# A nanobody against an ArnR1-like winged helix-turn-helix domain

The target was an ArnR1-like winged helix-turn-helix domain-containing protein from Aquificales, possibly represented here by a single domain. The binder was a 122-residue nanobody.

Target sequence: MEKVDKQINALILKFLDKMGNEGLTIAFIEGLLYDWHLFPDRHHLMNVNIRYLVNKHYIEPKSNHPILDDAMKFRITPKGKALLKKEFIDANIDLEI

Starting nanobody sequence: QVQLQESGGGLVQPGGSLTLSCAASGYTSSIIIMGWFRQAPGKENEGVAAIILEFGTTTYADSVKGRFTISRDNAKDTVYLRMNSLKPEDTAIYYCASKVLDSSGFRFSDYWGQGTQVTVSS

A model of the two together, with the target as the first chain:
């Protein structure tokens, strides 16, 4: 995983932690990161960042929606919060941002 | 509901330095990102630098990397753009901008300052 993706993973977790149980949509997170070209080589989060975070159980969808789309909200899990507290390490999450 | 005031622009010689500042007022606790854009005559508005206030994460346009530094104050309502090794190509109006989370928590509003002129000339 590229360094920029490890940083984006951490930012997604930090934003979702700030939002609590309200969660955020992928479109909202993309608007934060790409509208001002903060990560100019990235246009979509689904293939690398969201898939990784969901597969590791750091984030989960708020509803049992069968299709991932721009309206689906995600929230951070207790495991994701434990990672942010540095209770364990994931080499694909760069918390030093 | 957010107001931005730039300062620090002026005339400087090539190779010189300037520091711009942008003070935010109003509902500053809802500001997520602050940044600098610039527009030279006859050119499109371009992003220069941005910072995520809560985390301190920064990004820069390739044309200014290594020469410009964005930073924030401890209160996270003022940002600075330290511009070193200035070139004539950096001549532009520099605008401060803020991305603000609205009361719904689902939308952003962008707020802009009036701009400050930076002129790099012999």
């Amino acid at each position: 995983m590229e360094k920029v993706d490890k940083q984006i993973n951490a930012l997604i977790l930090k934003f979702l932690d700030k939002m609590g149980n309200e969660g955020l949509t992928i479109a909202f997170i993309e608007g934060l990161l790409y509208d001002w070209h903060l990560f100019p080589d990235r246009h979509h989060l689904m293939n690398v960042n969201i898939r990784y975070l969901v597969n590791k159980h750091y984030i989960e969808p708020k509803s049992n929606h069968p299709i991932l789309d721009d309206a689906m909200k995600f929230r951070i899990t207790p495991k994701g919060k434990a990672l942010l507290k540095k209770e364990f390490i994931d080499a694909n999450i760069d918390l030093e941002i | 509901q957010v107001q931005l005031q730039e300062s620090g622009g002026g005339l400087v010689q090539p190779g010189g330095s300037l520091t711009l500042s942008c003070a935010a007022s109003g509902y500053t606790s809802s500001i997520i990102i602050m940044g600098w854009f610039r527009q030279a005559p006859g050119k499109e508005n371009e992003g220069v630098a941005a910072i995520i206030l809560e985390f301190g994460t920064t990004t820069y346009a390739d044309s200014v990397k290594g020469r410009f530094t964005i930073s924030r104050d401890n209160a996270k309502d003022t940002v600075y753009l330290r511009m070193n090794s200035l070139k004539p190509e950096d001549t532009a109006i520099y605008y401060c901008a803020s991305k603000v989370l609205d009361s719904s928590g689902f939308r952003f509003s962008d707020y802009w300052g009036q701009g400050t002129q930076v002129t790099v000339s012999s």

The site on the target combined helical residues (L11, K14, F15, K18, M19, F28, G31 and L32) with loop residues (E22, D35, W36, L38, F39, K73 and I97), interspersing charged groups among aromatic and aliphatic ones. Numbering runs sequentially along each chain and follows no antibody scheme.

All structures and outcomes described here came from computation, and none from experiment. At each step, a variant was compared with its parent, the best design up to that point.

## 1. I33V

Given I33V, the model expected diminished binding. In the parent, CDR1 residue I33 lay against the target's L32 and W36. Valine keeps the branched shape but is one carbon shorter, and may have filled that space less well. The variant could not be placed reliably, so its contacts remained unknown.

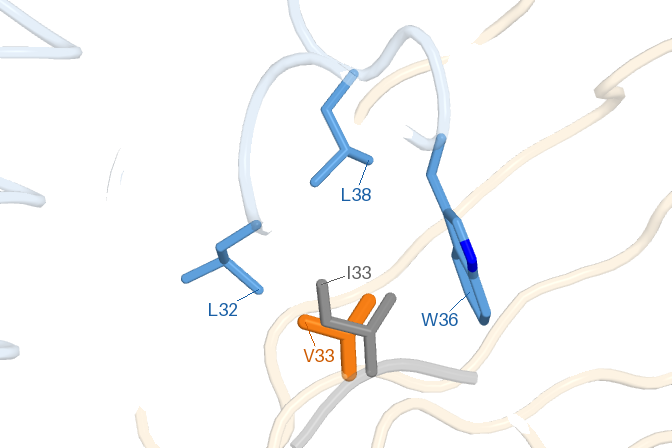
Binder mutation I33V near target L32, W36 and L38, with the old side chain in gray, the new one in orange and target residues in blue. Throughout, dashed lines are the polar contacts of just the one model drawn; some don't hold up in repeat predictions, and the text doesn't count them.

## 2. F55N

The binder bearing F55N was predicted to engage the target far less tightly than the parent. F55, in CDR2, had rested on the target's K14 and F15, where a phenyl ring can meet both a lysine's hydrocarbon stem and another ring. The smaller, polar asparagine probably could not replace that surface, and no dependable pose emerged.

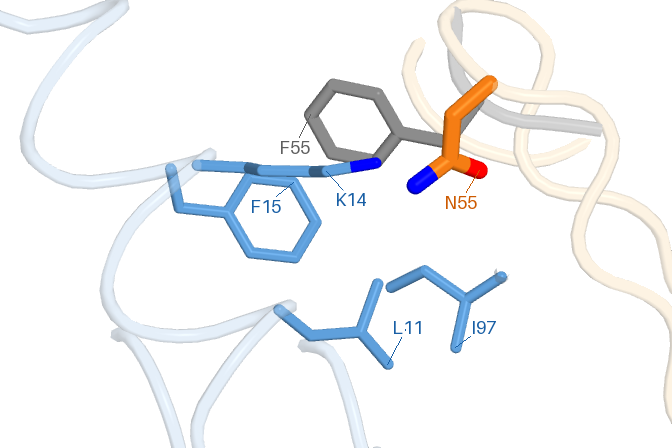
F55N laid onto the parent's pose, with target L11, K14, F15 and I97.

## 3. T57L

Next to the parent, the T57L variant bound worse in the prediction. T57 of CDR2 had touched the target's L11, seemingly a suitable neighbor for leucine. The larger side chain may have lacked room, but the modelled complex was too uncertain to establish a cause.

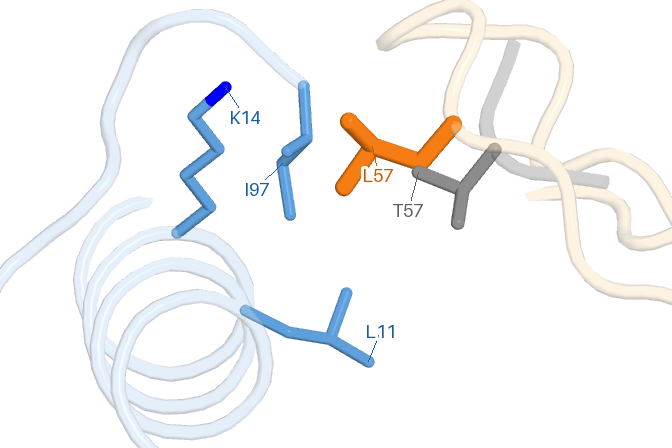
T57L beside target L11, K14 and I97.

## 4. K99W

K99W greatly weakened the computed interaction. K99, in CDR3, had lain along the target's L32 and W36 while forming a salt bridge with its D35. Tryptophan offers nonpolar surface but no positive charge, and its rigid bulk probably suited the space poorly. The variant had no well-defined position on the target.

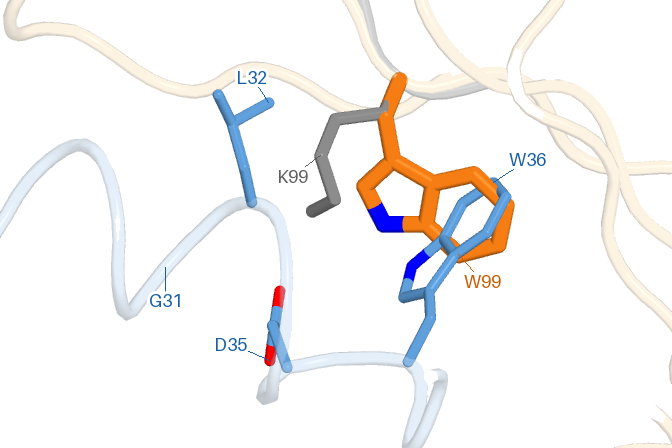
K99W superimposed on the parent's pose, with target G31, L32, D35 and W36.

## 5. E54W

With E54W in the binder, predicted binding improved. The CDR2 glutamate had only grazed the target's K18, whereas tryptophan spread across F15, K18 and M19. Covering this helical patch with a broad ring was apparently worth more than keeping an acid near the lysine. An unfavorable approach between binder D110 and target D35 also disappeared. The variant became the parent.

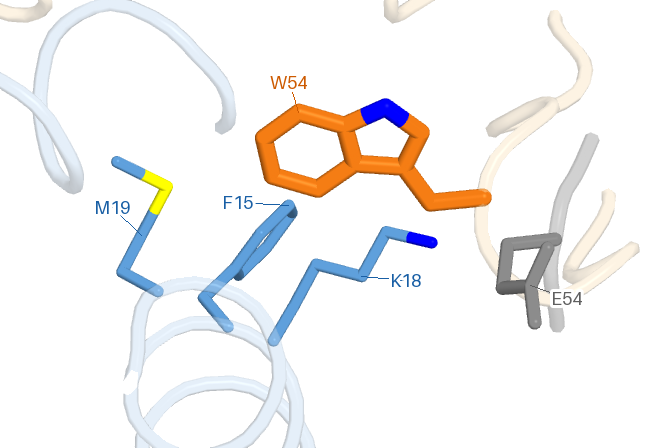
E54W with target F15, K18 and M19.

## 6. F108L

Carrying F108L, the binder was expected to bind more readily. In the current parent, CDR3 residue F108 met the target's F28 and G31; leucine kept these neighbors and also reached L32. A branched side chain may have fitted this helix surface better than a flat ring. Binder D110 gained a hydrogen bond to target W36, although it again approached the like charge of D35. F108L was carried forward with E54W.

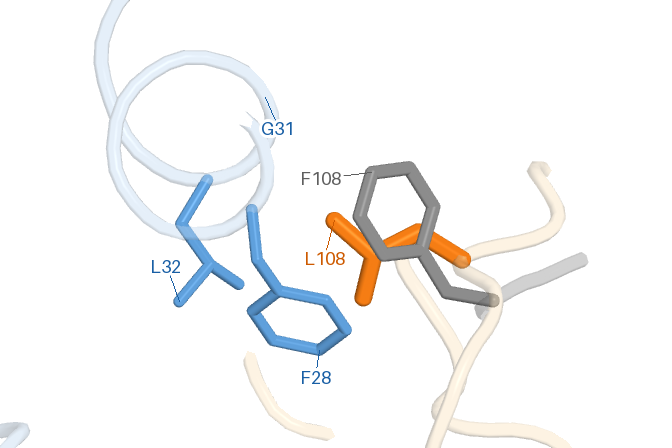
F108L with target F28, G31 and L32.

## 7. I32M

For I32M, the model anticipated greatly diminished binding. The binder's I32, in CDR1, had contacted the target's L32, and methionine extended to F15 and F28 as well. Binder F55 gained contact with target K18, while binder L108 lost target G31. These contacts did not explain so large a decline, but they showed that a wider reach need not mean a better fit.

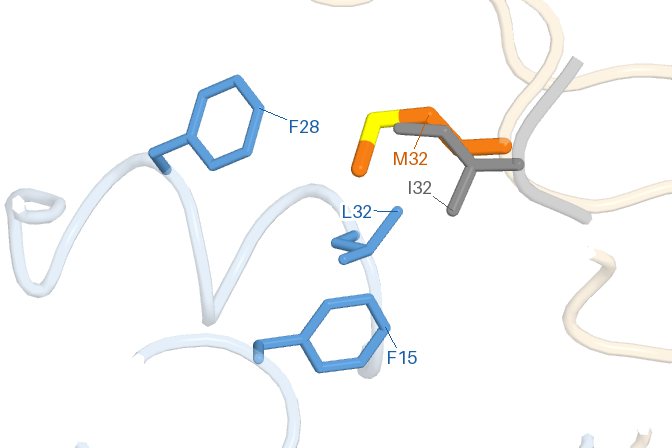
I32M among target F15, F28 and L32.

## 8. F55D

The F55D binder was predicted to hold the target much less tightly than the parent did. Aspartate could in principle pair with the target's K14, but it removed the ring that had covered K14 and F15. No credible pose was obtained. As with asparagine, the loss of nonpolar surface was a likely cause.

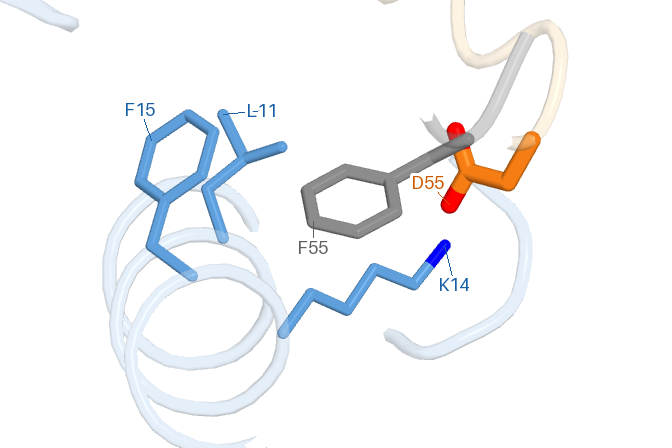
F55D near target L11, K14 and F15.

## 9. F55Y

Compared with the parent, F55Y gave far worse predicted binding. Tyrosine preserved the ring that had met target K14 and F15 and added only a hydroxyl, yet the binder's placement became uncertain. Aromatic character alone was therefore insufficient. The position seemed to need phenylalanine's particular size and nonpolar tip.

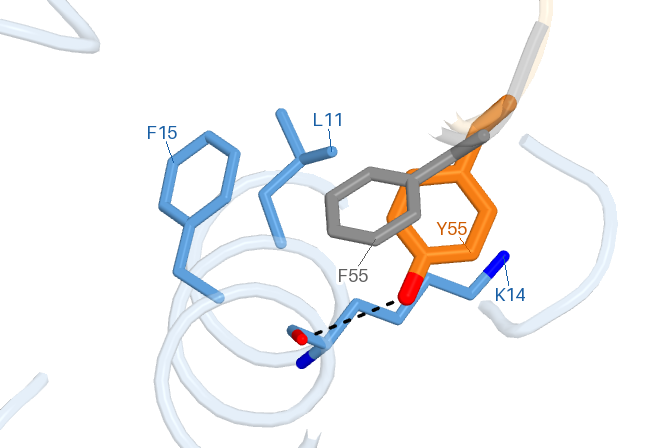
F55Y alongside target L11, K14 and F15.

## 10. I32Y and M34L

Together, I32Y and M34L sharply weakened the modelled interaction. In the parent's CDR1, I32 had leaned on target L32, while M34 scarcely reached target W36. The variant yielded no trustworthy complex. Tyrosine may have crowded a position that had also disfavored methionine, but the effects of the two mutations could not be separated.

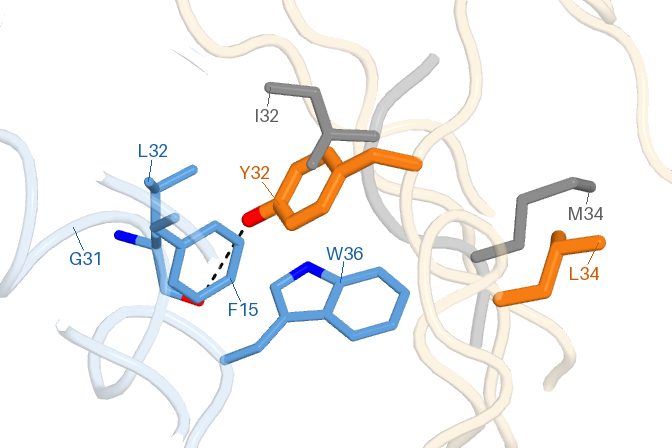
I32Y and M34L with target F15, G31, L32 and W36.

## 11. T59F and F106Y

Predicted binding improved with T59F and F106Y. Binder T59 had contacted target L38, and phenylalanine extended this nonpolar contact to F39. In CDR3, F106 had only brushed target F28 and K73, whereas tyrosine lay against E22 and hydrogen-bonded to it, as suits a hydroxyl near a carboxylate. Binder T57 lost its contact with target L11. Either mutation or both could have produced the gain, and both entered the new parent.

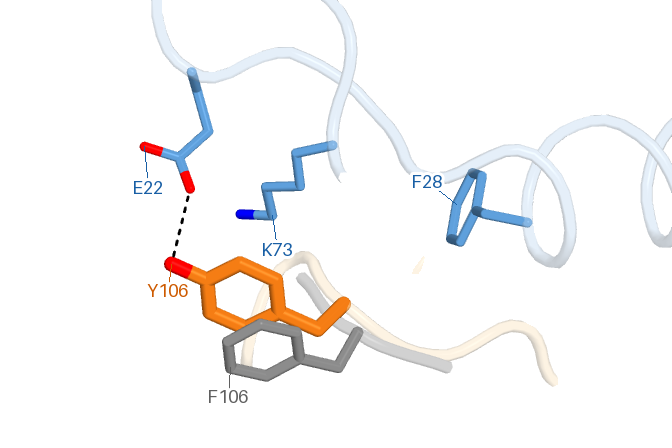
F106Y with target E22, F28 and K73.

## 12. F55A and S98L

With F55A and S98L, the binder was expected to bind far less readily. Alanine gave up F55's contacts with target K14 and F15, and leucine made no lasting contact where binder S98 had skimmed target W36. Binder I32 and L101 lost target L32 and F28, respectively, and Y106 lost its hydrogen bond to target E22. New contacts from binder F59 to target L11 and binder K99 to target D35 did not compensate. Removing the ring was a plausible cause, although S98L may have contributed.

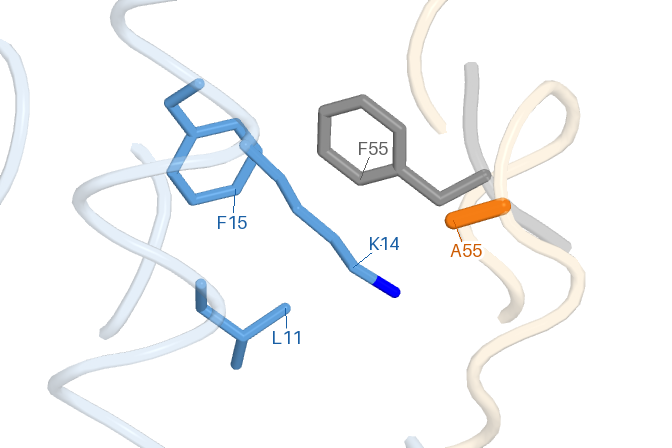
F55A near target L11, K14 and F15.

## 13. F59Y

Given F59Y, the expected binding was diminished. Binder F59 had touched both L38 and F39 of the target, but tyrosine retained only L38. The hydroxyl may have shifted the ring away from this nonpolar patch, suggesting that phenylalanine was the closer match.

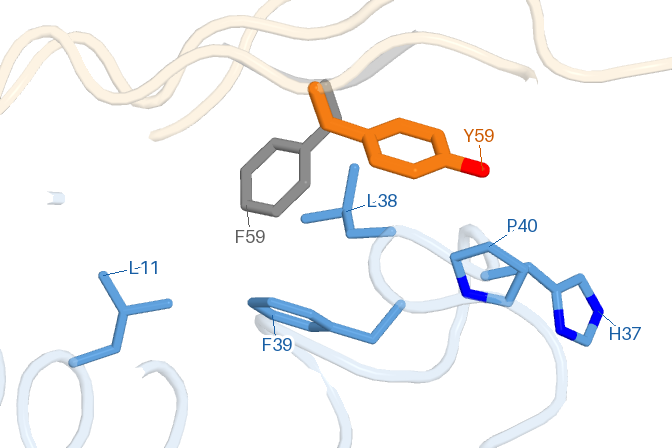
F59Y with target L11, H37, L38, F39 and P40.

## 14. G35K

The binder bearing G35K engaged the target far less tightly in the prediction. Its G35, in CDR1, had made only marginal contact with target W36. Lysine formed a salt bridge with target D35, while binder F59 and K99 picked up target L11 and G31, respectively. However, binder I33, A97 and K99 all lost their packing against W36. The glycine probably left room for the target's tryptophan, and a new charge pair could not repay the loss of that fit.

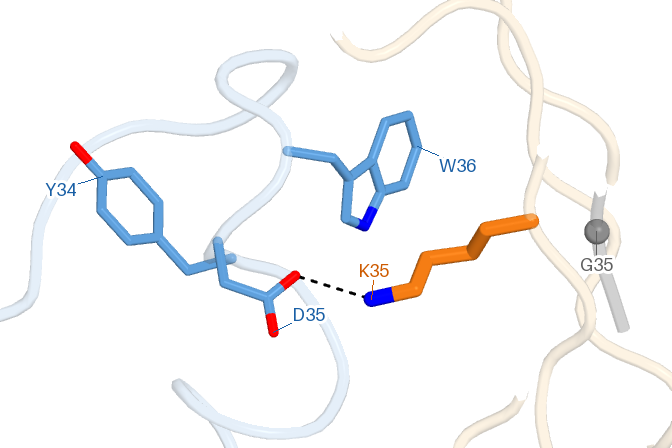
G35K beside target Y34, D35 and W36.

## 15. I33T and G35R

Relative to the parent, the variant with I33T and G35R was computed to bind much worse. Threonine retained only a faint contact with target L32, where isoleucine had met both L32 and W36. Arginine, replacing the glycine near W36, lay against target D35 and hydrogen-bonded to the backbone of L32 and Y34. Binder F37 and A97 lost W36, and K99 gained target G31 but lost its salt bridge. Both mutations could have disturbed the packing around the tryptophan.

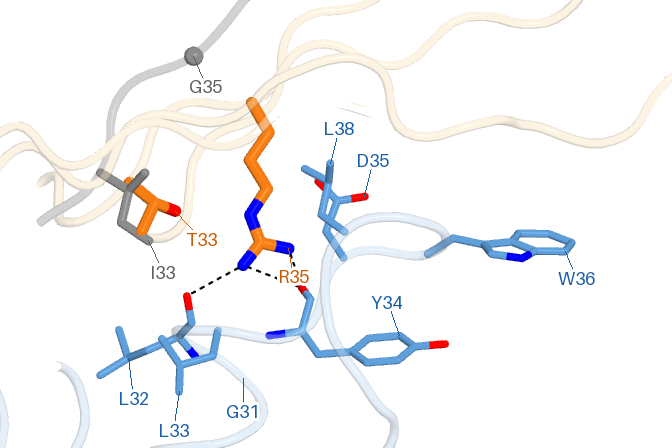
G35R and I33T with target G31, L32, L33, Y34, D35, W36 and L38.

## 16. G35V and Y106W

The combination of G35V and Y106W weakened the predicted interaction. Valine pressed against target W36 where glycine had hardly touched it. Binder W112 also reached W36 and K99 reached target G31, but I33 lost its contact with W36 and D110 its hydrogen bond. At binder position 106, tryptophan met target E22 and K73 without tyrosine's hydrogen bond. Crowding near W36, the lost bond to E22, or both may have been responsible.

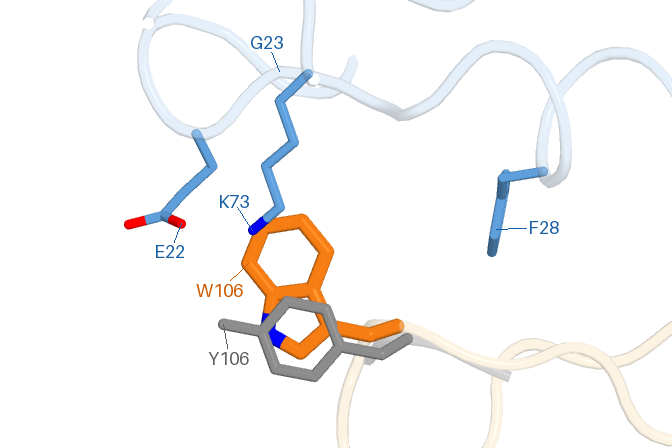
Y106W with target E22, G23, F28 and K73.

## 17. M34F

With M34F in the binder, modelled binding worsened. Phenylalanine, like methionine, lay at the very edge of contact with target W36, and binder L108 lost target G31. The contacts offered little explanation. This position usually faces a nanobody's core, so the ring may have acted indirectly by shifting nearby loops.

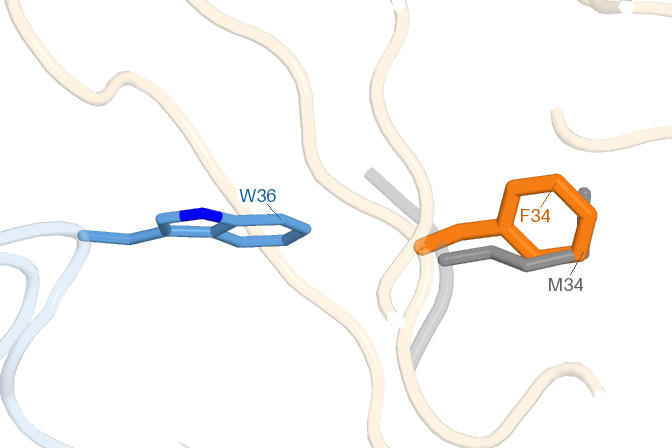
M34F near target W36.

## The resulting design

The best design was the product of step 11, carrying E54W, T59F, F106Y and F108L. It was predicted to bind far better than the starting nanobody, and its interface was modelled with confidence.

Final nanobody sequence: QVQLQESGGGLVQPGGSLTLSCAASGYTSSIIIMGWFRQAPGKENEGVAAIILWFGTTFYADSVKGRFTISRDNAKDTVYLRMNSLKPEDTAIYYCASKVLDSSGYRLSDYWGQGTQVTVSS

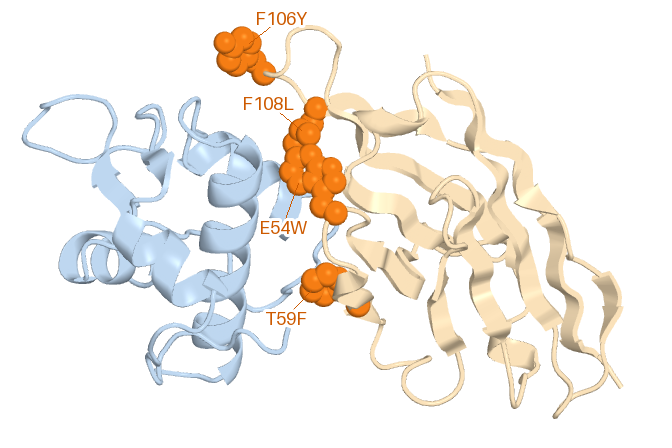
The whole final complex, with the target in pale blue, the binder in pale orange and side chains that differ from the start as orange spheres.

## What the predictions favored

The target's W36 and L32 called for a close, largely nonpolar fit. Binder I33, F37, A97, K99 and D110 surrounded W36, while I32, I33, K99 and L108 covered L32. The predictions favored isoleucine at binder positions 32 and 33, methionine at 34, glycine at 35, and lysine at 99, which combined packing with a salt bridge to target D35.

Around the target's F15, binder I52, W54 and F55 supplied nonpolar surface, with a broad ring preferred at 54 and phenylalanine specifically at 55. Threonine, which ended beside target I97, was preferred to leucine at 57. Binder L101 and L108 covered target F28, and leucine outperformed phenylalanine at 108. Phenylalanine at 59, against target L38 and F39, and tyrosine at 106, hydrogen-bonded to target E22, were favored as a pair.

The predictions argued against adding a hydroxyl at binder positions 55 or 59, replacing the ring at 55 with a small or polar group, and putting a side chain at 35. New salt bridges and hydrogen bonds were a poor exchange when they came at the expense of packing around the target's W36.